# Reshaping a nanobody against a contact-dependent growth inhibition immunity protein

The target, a contact-dependent growth inhibition system immunity protein from Actinomycetes: MTAAPDPRRSVEQLTRSHWPDPPPGATRLVTVAHALRRRPVGELTVEQLRLLIGQRIDLPHLLPLALRVLRADPLAEGDLYPGDLLAAVLRCTAEDWSGCPGAEAEVRELARTSGIRP

The starting binder, a nanobody (VHH): QVQLQESGGGLEQAGDSLRLSCAASGLTFSTSSMGWFRQAPGKEREFVAYINGNDGRTYYTNSVKGRFTISRDNAKNTVYLQMNSLKPEDTAVYYCARGGNGIYMFLADAIEYWGQGTQVTVSS

Structure prediction before any mutation:
């Protein structure tokens, strides 16, 4: 299990990777994702965390942070439905988990013990 | 500067209800996220409930869902925890907490401001 990151740092800081500004005409999703990469990860809402995870942005840092949120409230709800954060995390593929050993098993245990519904 | 004062704790019987209050001062209350944590004897302080300052969304630890309700009254700078169907497992010192908005509020080690705590004891 990768240790959870310092939540006062942004994705940009944690990855040491600067994205240029989005091009004119970028979709709302692209624009929001670029902005969220520069915000301290602790300031992200549940929905914003769900969004970044669904876009597979910085999973090695964001999955451990999401696990901390889900240990506290496995039904944490963004904009869609109760447990939509956990559902997004459960949809990660084998490739997504390759940087986060042990996290997949923990997420499945959280889903089992909390009675999470799709 | 920031002060959080809990009240309303006491001794209750299982199945009873109790309402905790937390009066806040020295902060911009209406946009502050507020929450409750609790600490049972010999255990770490654990998340109970949180209300987001910007969107009003609420979050609850699984063991209290359906029984506890967090709410706020911005005119009184007060956050409440309505605790229904109390169980002996709810026995703990309850702490009011204020942190930044967002997922900071789930993370006890990231909380900046705590109240002094109020004891809730539930007997069977």
């Amino acid at each position: 299990m990768t240790a959870a990151p310092d939540p006062r740092r942004s994705v940009e800081q944690l990855t040491r990777s600067h994205w240029p500004d989005p091009p004119p005409g970028a979709t709302r999703l692209v624009t929001v994702a670029h902005a969220l990469r520069r915000r301290p990860v602790g300031e992200l809402t549940v929905e914003q965390l769900r969004l970044l995870i669904g876009q597979r942005i910085d999973l090695p840092h964001l999955l451990p942070l999401a696990l901390r949120v889900l240990r506290a409230d496995p039904l944490a709800e963004g904009d869609l439905y109760p447990g939509d954060l956990l559902a997004a995390v459960l949809r990660c593929t084998a490739e997504d988990w390759s940087g986060c050993p042990g996290a997949e098993a923990e997420v499945r245990e959280l889903a089992r013990t909390s009675g999470i519904r799709p | 500067q920031v002060q959080l004062q809990e009240s309303g704790g006491g001794l209750e019987q299982a199945g009873d209800s109790l309402r905790l209050s937390c009066a806040a001062s020295g902060l911009t209350f209406s946009t502050s996220s507020m929450g409750w944590f609790r600490q049972a004897p010999g255990k770490e302080r654990e998340f109970v409930a949180y209300i987001n300052g910007n969107d009003g969304r609420t979050y609850y630890t699984n063991s209290v869902k359906g029984r506890f309700t967090i709410s706020r009254d911005n005119a009184k700078n007060t956050v409440y925890l309505q605790m229904n169907s109390l169980k002996p497992e709810d026995t703990a010192v309850y702490y009011c907490a204020r942190g930044g908005n967002g997922i900071y509020m789930f993370l006890a080690d990231a909380i900046e401001y705590w109240g002094q705590g109020t004891q809730v004891t539930v007997s069977s």

The site comprised the target's helical stretches around Gly42 and Val46 and from Leu65 to Ala72, flanked by loops around Pro7 and Glu77. The nanobody's CDR3 lay against the helices and reached Pro7, while CDR2 and nearby framework residues met the Glu77 loop.

All structures and changes in binding described here came from computation, not experiment. Residues are numbered sequentially along each chain, without an antibody numbering scheme. Each mutant was compared with the parent, the best design up to that point.

## Tyr104→Asn

The binder's Tyr104, in CDR3, touched the target's Pro7, Arg8, Gly42 and Glu43, and hydrogen-bonded to the backbones of Pro7 and Gly42. Replacing it with asparagine was predicted to be helpful, and the mutant became the parent.

Asn104 gave up the reach toward Pro7 but kept the backbone pairing with target Gly42 and added a hydrogen bond to that residue's backbone. A short amide probably suits the exposed main chain of a glycine better than a bulky ring does.

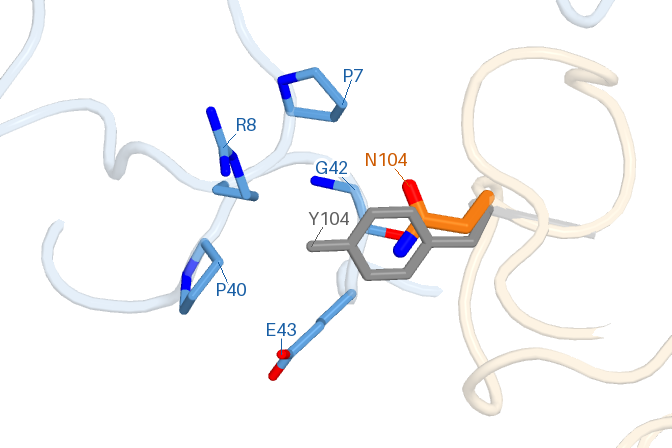
Tyr104→Asn near target Pro7, Gly42 and Glu43, with the old side chain in gray, the new one in orange and target residues in blue. The close-ups each come from a single predicted structure, whose polar contacts are dashed; only those that persist from model to model count as bonds in the text.

## Arg57→Lys

In CDR2, Arg57 formed a salt bridge with the target's Asp79 and hydrogen bonds to the backbones of Glu77 and Gly78. The lysine mutant was a poorer predicted binder and was dropped.

Lys57 retained the salt bridge and the bond to Gly78, but not the bond to Glu77. Arginine's broad guanidinium group can probably span this loop in a way that lysine's single amino group cannot.

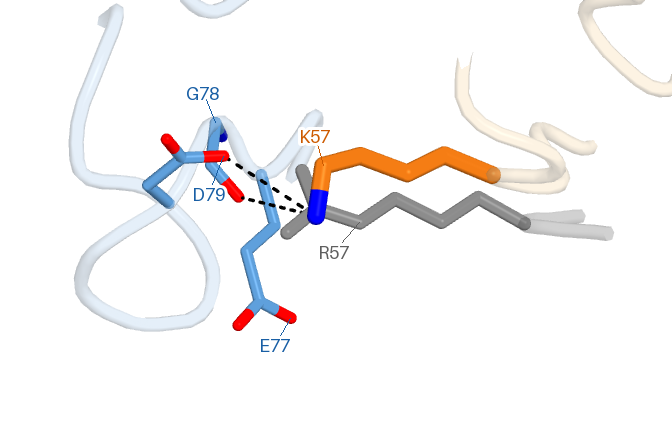
Arg57→Lys beside target Glu77, Gly78 and Asp79.

## Asn101→Lys + Phe106→Thr + Leu107→Tyr + Asp109→Gly

Within CDR3, Asn101 had no stable contact, Phe106 rested against the target's Val46, Val69 and Ala72, and Leu107 and Asp109 both engaged target Arg68, the latter through a salt bridge. Together the replacements were predicted to be very harmful, so the parent stayed.

The mutant could not be placed reliably on the target. Losing both a large hydrophobic side chain and a charge pair may explain this, though the individual effects could not be separated.

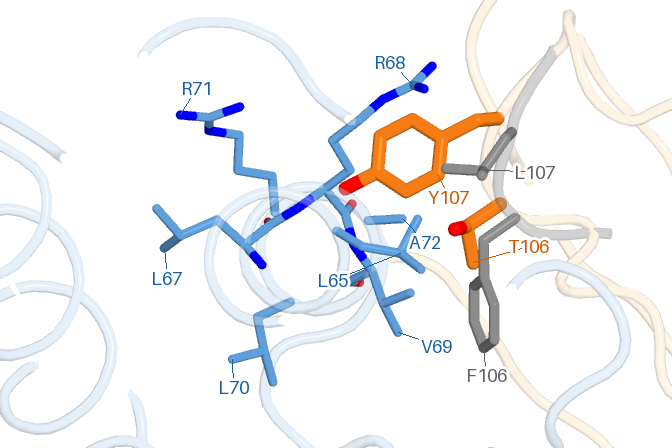
Phe106→Thr and Leu107→Tyr near target Arg68, Val69 and Ala72, with the mutant laid onto the parent's pose.

## Ile103→Ser + Phe106→Leu

The binder's Ile103 sat among the target's Gly42, Val46, Leu49, Leu65 and Val69, its backbone hydrogen-bonded to those of Gly42 and Leu44. Phe106 covered the adjoining hydrophobic patch. This double mutant was a much poorer predicted binder and was discarded.

Ser103 only grazed target Gly42 and Glu43, and its backbone bonds were gone. Leu106 still met Val69 and Ala72 but missed Val46. Both smaller side chains probably left nonpolar surface uncovered.

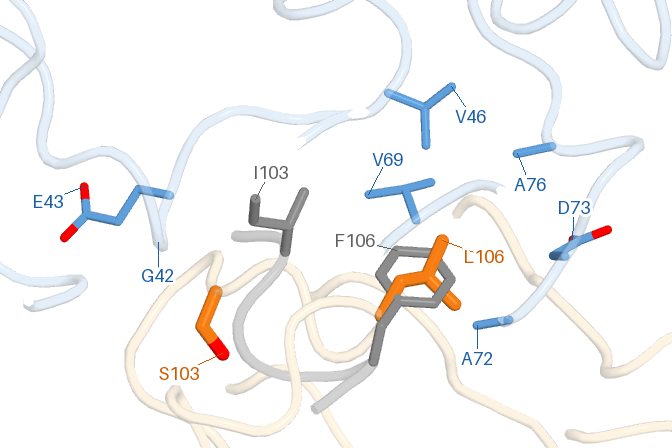
Ile103→Ser and Phe106→Leu near target Gly42, Val46 and Val69, with the parent laid onto the new pose.

## Tyr59→Trp + Ile103→Asn + Phe106→Ile + Asp109→Glu

Tyr59, in CDR2, lay against the target's Val46 and Ala76 and hydrogen-bonded to the backbone of Glu77. The binder's Ile103 and Phe106 supplied hydrophobic contacts, and Asp109 the salt bridge. The combination was predicted to do great harm and was not kept.

No dependable binding arrangement emerged. A polar amide in the hydrophobic pocket around binder position 103 is one plausible cause among several.

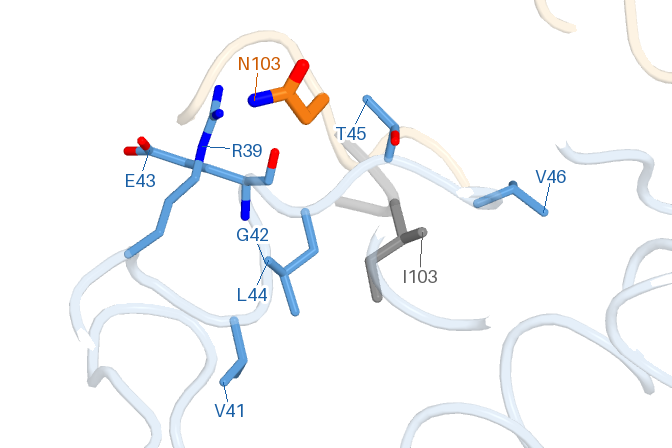
Ile103→Asn near target Gly42, Leu44 and Val46, with the mutant laid onto the parent's pose.

## Ile103→Thr

Here only the binder's Ile103 changed, in its pocket beside target Leu49, Leu65 and Val69. Threonine was predicted to be very harmful, and isoleucine remained.

The mutant's position on the target was uncertain. Threonine branches like isoleucine but is shorter and carries a hydroxyl, so this isolated replacement suggests that the pocket needs enough nonpolar bulk to fill it.

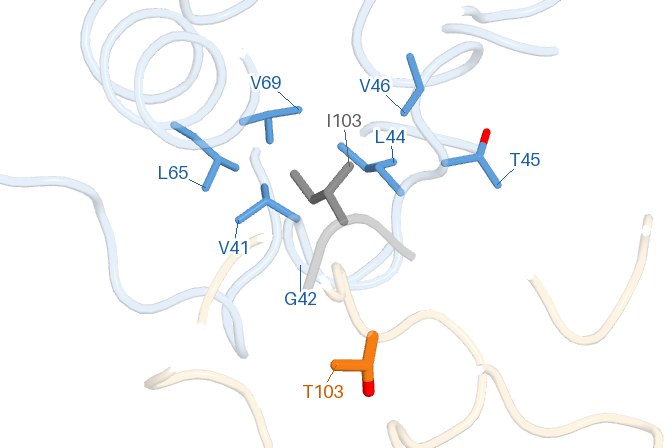
Ile103→Thr near target Val46, Leu65 and Val69, with the mutant laid onto the parent's pose.

## Gly102→Ala + Phe106→Trp + Leu107→Met + Asp109→Glu

The binder's Gly102 skimmed the target from Gly42 to Thr45, Phe106 met Val46, Val69 and Ala72, and Leu107 and Asp109 contacted Arg68. The result was a far poorer predicted binder, which was set aside.

With no trustworthy model of the complex, the cause stayed open. Added bulk at binder position 102 or 106 may have crowded the loop.

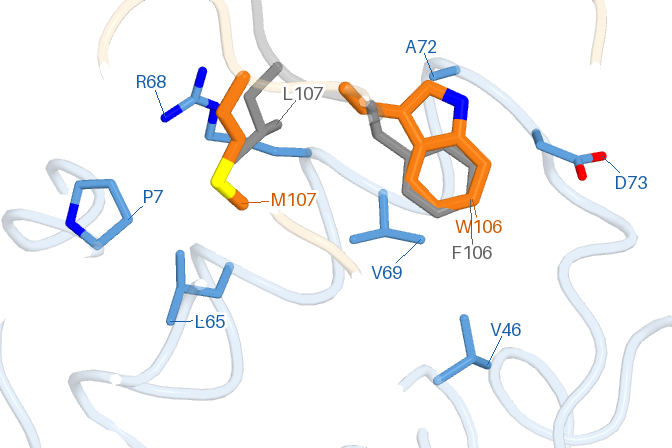
Phe106→Trp and Leu107→Met near target Val46, Arg68, Val69 and Ala72.

## Asp109→Glu

The binder's Asp109 paired its negative charge with target Arg68. Lengthening it to glutamate was predicted to be harmless but no real gain, so the parent was unchanged.

Glu109 formed the same salt bridge, presumably because flexible arginine can accommodate either acid. This replacement alone was therefore unlikely to explain the earlier losses that included it.

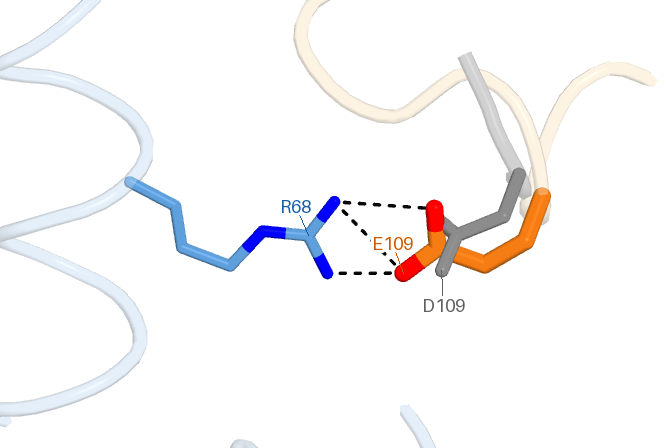
Asp109→Glu beside target Arg68.

## Arg57→Lys + Gly102→His + Leu107→Phe + Asp109→Lys

The binder's Arg57 held the target's Glu77 loop, Gly102 lay near Gly42, and Leu107 and Asp109 met Arg68. Predicted to be severely harmful, this set was rejected.

The mutant had no credible pose. Lys109 would put a positive charge opposite target Arg68, and Lys57 had already been unfavorable alone, but the larger residues at 102 and 107 may also have contributed.

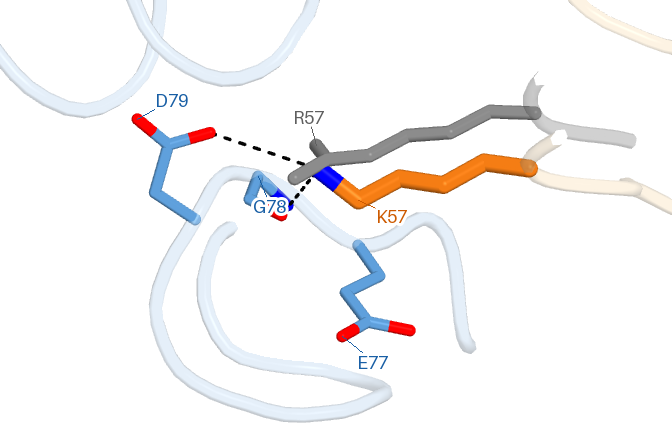
Arg57→Lys near target Glu77, Gly78 and Asp79.

## Asn101→Asp + Gly102→Gln + Ile103→Tyr + Leu107→Phe

In the parent, Asn101 and Gly102 made little or no contact, Ile103 filled the hydrophobic pocket, and Leu107 leaned on target Arg68. The mutant was a much poorer predicted binder and went no further.

Asp101 and Gln102 only brushed the target near Arg39. Tyr103 lay outside the pocket against target Glu43, and binder residues 103 and 104 lost their hydrogen bonds to Gly42. Phe107 gained contacts with target Gly42, Leu65 and Val69, which apparently could not compensate for the vacated pocket.

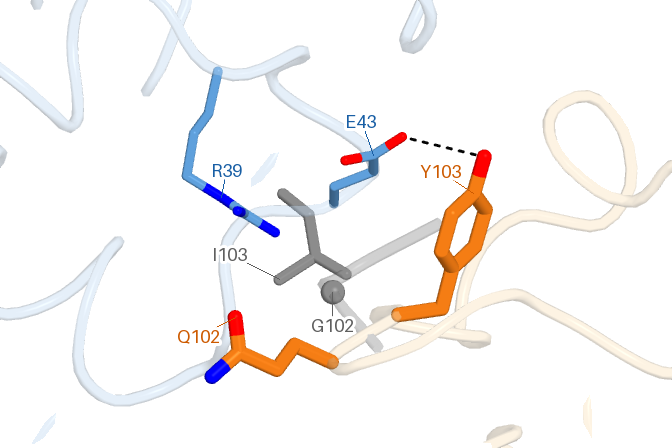
Ile103→Tyr and Gly102→Gln near target Arg39 and Glu43, with the parent laid onto the new pose.

## Arg57→Lys + Phe106→Leu

The binder's Arg57 bound target Glu77, Gly78 and Asp79, while Phe106 covered Val46, Val69 and Ala72. Changing both was predicted to be very harmful, and neither replacement was carried forward.

Lys57 lost steady contact, Leu106 scarcely reached its patch, and the framework's Phe47 and Asn62 also lost contacts. Because the loss exceeded that with Lys57 alone, leucine probably fitted position 106 poorly.

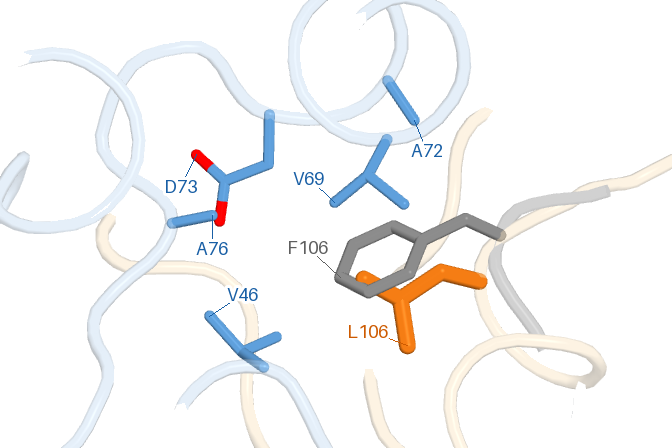
Phe106→Leu near target Val46, Val69 and Ala72.

## Tyr59→Arg

The binder's Tyr59 combined contact with target Val46 and Ala76 with a hydrogen bond to the Glu77 backbone. Arginine here made a poorer predicted binder, so tyrosine was retained.

Arg59 had only a glancing contact with target Asp73, and the neighboring Arg57 lost its hydrogen bonds to the loop's backbone. Although the loop is acidic, a ring against these nonpolar residues seemed to matter more than an extra positive charge.

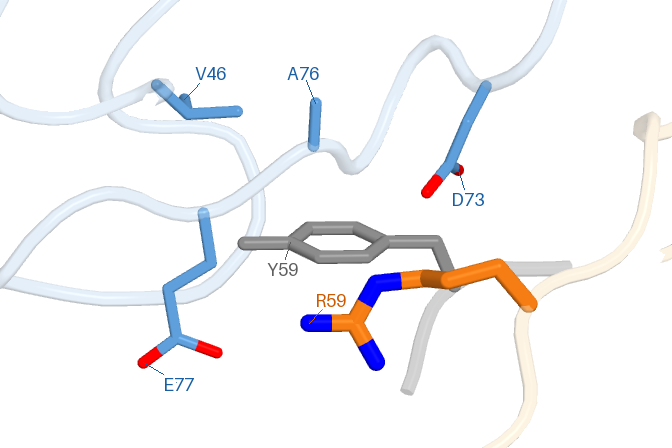
Tyr59→Arg near target Val46, Asp73, Ala76 and Glu77.

## Asn101→Gly + Leu107→Ile + Asp109→Glu + Ala110→Tyr

The binder's Asn101 had no lasting contact, Leu107 and Asp109 engaged target Arg68, and Ala110 just reached Pro7. This mutant was a better predicted binder and became the parent, with all four replacements.

Tyr110 spread over the target's Ala4, Pro5, Pro7 and Leu65 and hydrogen-bonded to the Pro5 backbone. Ile107 and Glu109 preserved the Arg68 contacts, while Gly101 lightly touched Gly42 and Glu43. Aromatic rings sit well against prolines, making Tyr110 a plausible contributor, but it was never tested alone.

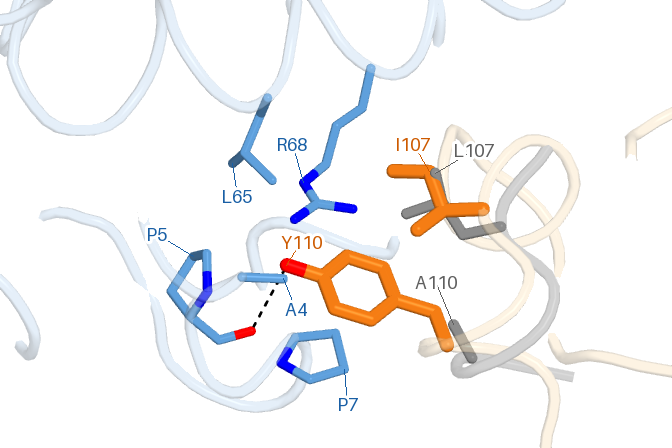
Ala110→Tyr and Leu107→Ile near target Ala4, Pro5, Pro7, Leu65 and Arg68.

## Asn104→Leu + Ile107→Tyr

The binder's Asn104 hydrogen-bonded to target Gly42, and Ile107 rested on Arg68. The pair of replacements was predicted to be highly harmful and was left behind.

Leu104 touched target Pro7 and Gly42 but made no hydrogen bonds to them. Tyr107 kept the Arg68 contact and bonded to the backbone of target Leu65. Losing the polar link to Gly42 may have outweighed that gain, or the new ring may have strained the loop.

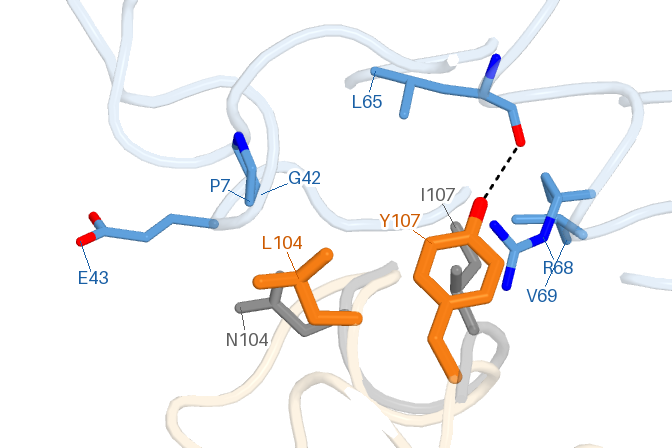
Asn104→Leu and Ile107→Tyr near target Pro7, Gly42, Leu65 and Arg68.

## Ile103→Leu + Phe106→Met

In this parent, Ile103 contacted target Val41, Gly42, Leu49, Leu65 and Val69, and Phe106 contacted Val46, Val69 and Ala72. The two replacements together were predicted to be helpful, giving a new parent.

Leu103 kept the backbone bonds to target Gly42 and Leu44 and nestled against both, along with Leu49 and Leu65. Met106 touched only Val46. The framework's Thr61 and Asn62 gained hydrogen bonds to target Asp73, while Arg57 lost those to Glu77 and Gly78. These mixed changes did not clearly explain the gain, though the new hydrophobic shapes may have let the nanobody settle differently.

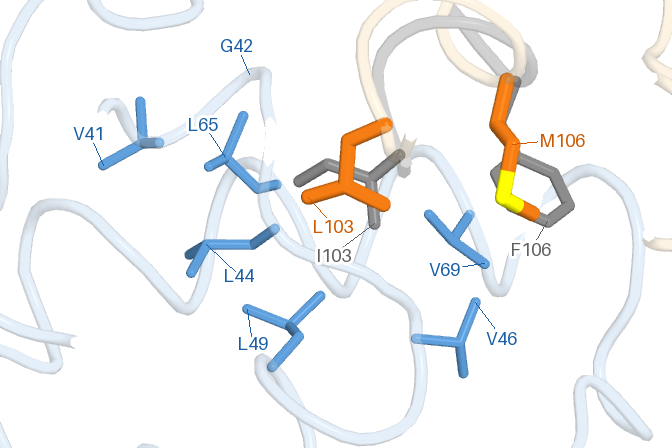
Ile103→Leu and Phe106→Met near target Gly42, Leu44, Val46, Leu49 and Leu65.

## Thr31→Ile + Asn104→Gly + Met106→Leu + Ile111→Pro

Neither Thr31 in CDR1 nor Ile111 in CDR3 had a stable contact, whereas Asn104 bonded to target Gly42 and Met106 met Val46. The mutant was a far poorer predicted binder, and the parent stood.

The nanobody shifted on the target, with Ile31 and Pro111 still making no steady contact. Gly104 kept only the backbone pairing, Leu106 met target Val69 and Ala72 instead of Val46, and Tyr59 lost its bond to Glu77. Removing the amide and introducing a proline could each have unsettled CDR3.

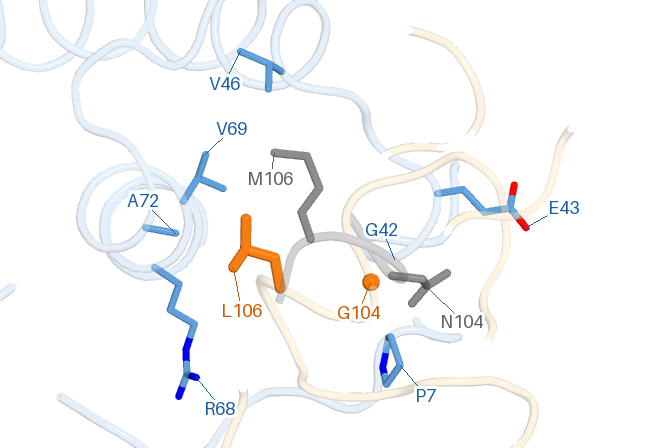
Asn104→Gly and Met106→Leu near target Gly42, Val46, Val69 and Ala72.

## The resulting design

The best design carried Asn101→Gly + Ile103→Leu + Tyr104→Asn + Phe106→Met + Leu107→Ile + Asp109→Glu + Ala110→Tyr. It was a far better predicted binder than the starting nanobody, with a confidently modelled interface.

Its sequence: QVQLQESGGGLEQAGDSLRLSCAASGLTFSTSSMGWFRQAPGKEREFVAYINGNDGRTYYTNSVKGRFTISRDNAKNTVYLQMNSLKPEDTAVYYCARGGGGLNMMIAEYIEYWGQGTQVTVSS

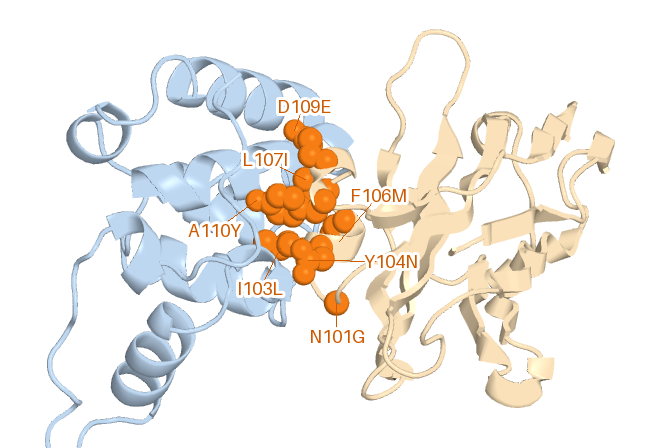
The whole final complex, with the target in pale blue, the binder in pale orange and side chains that differ from the start as orange spheres.

## What the predictions favor

In CDR3, the predictions favored leucine or isoleucine at 103, filling the pocket by target Leu49 and Leu65 while pairing backbones with Gly42 and Leu44. They favored asparagine at 104 to bond with Gly42, and methionine or phenylalanine at 106 over target Val46. The best designs also had an aliphatic residue at 107 and either acid at 109 against target Arg68, with tyrosine at 110 on the N-terminal prolines.

Outside CDR3, the binder's Tyr59 was worth keeping, and Thr61, Asn62 and Lys65 held the target's Asp73–Glu77 loop in the final model. Arginine was preferred to lysine at 57, although it was no longer a steady contact at the end.

The clearest things to avoid were a small polar residue at 103, arginine at 59 and probably leucine at 106. Larger residues at 102, aromatic rings at 103 or 107, and removal of the amide at 104 or the acid at 109 also accompanied large predicted losses, but only alongside other replacements.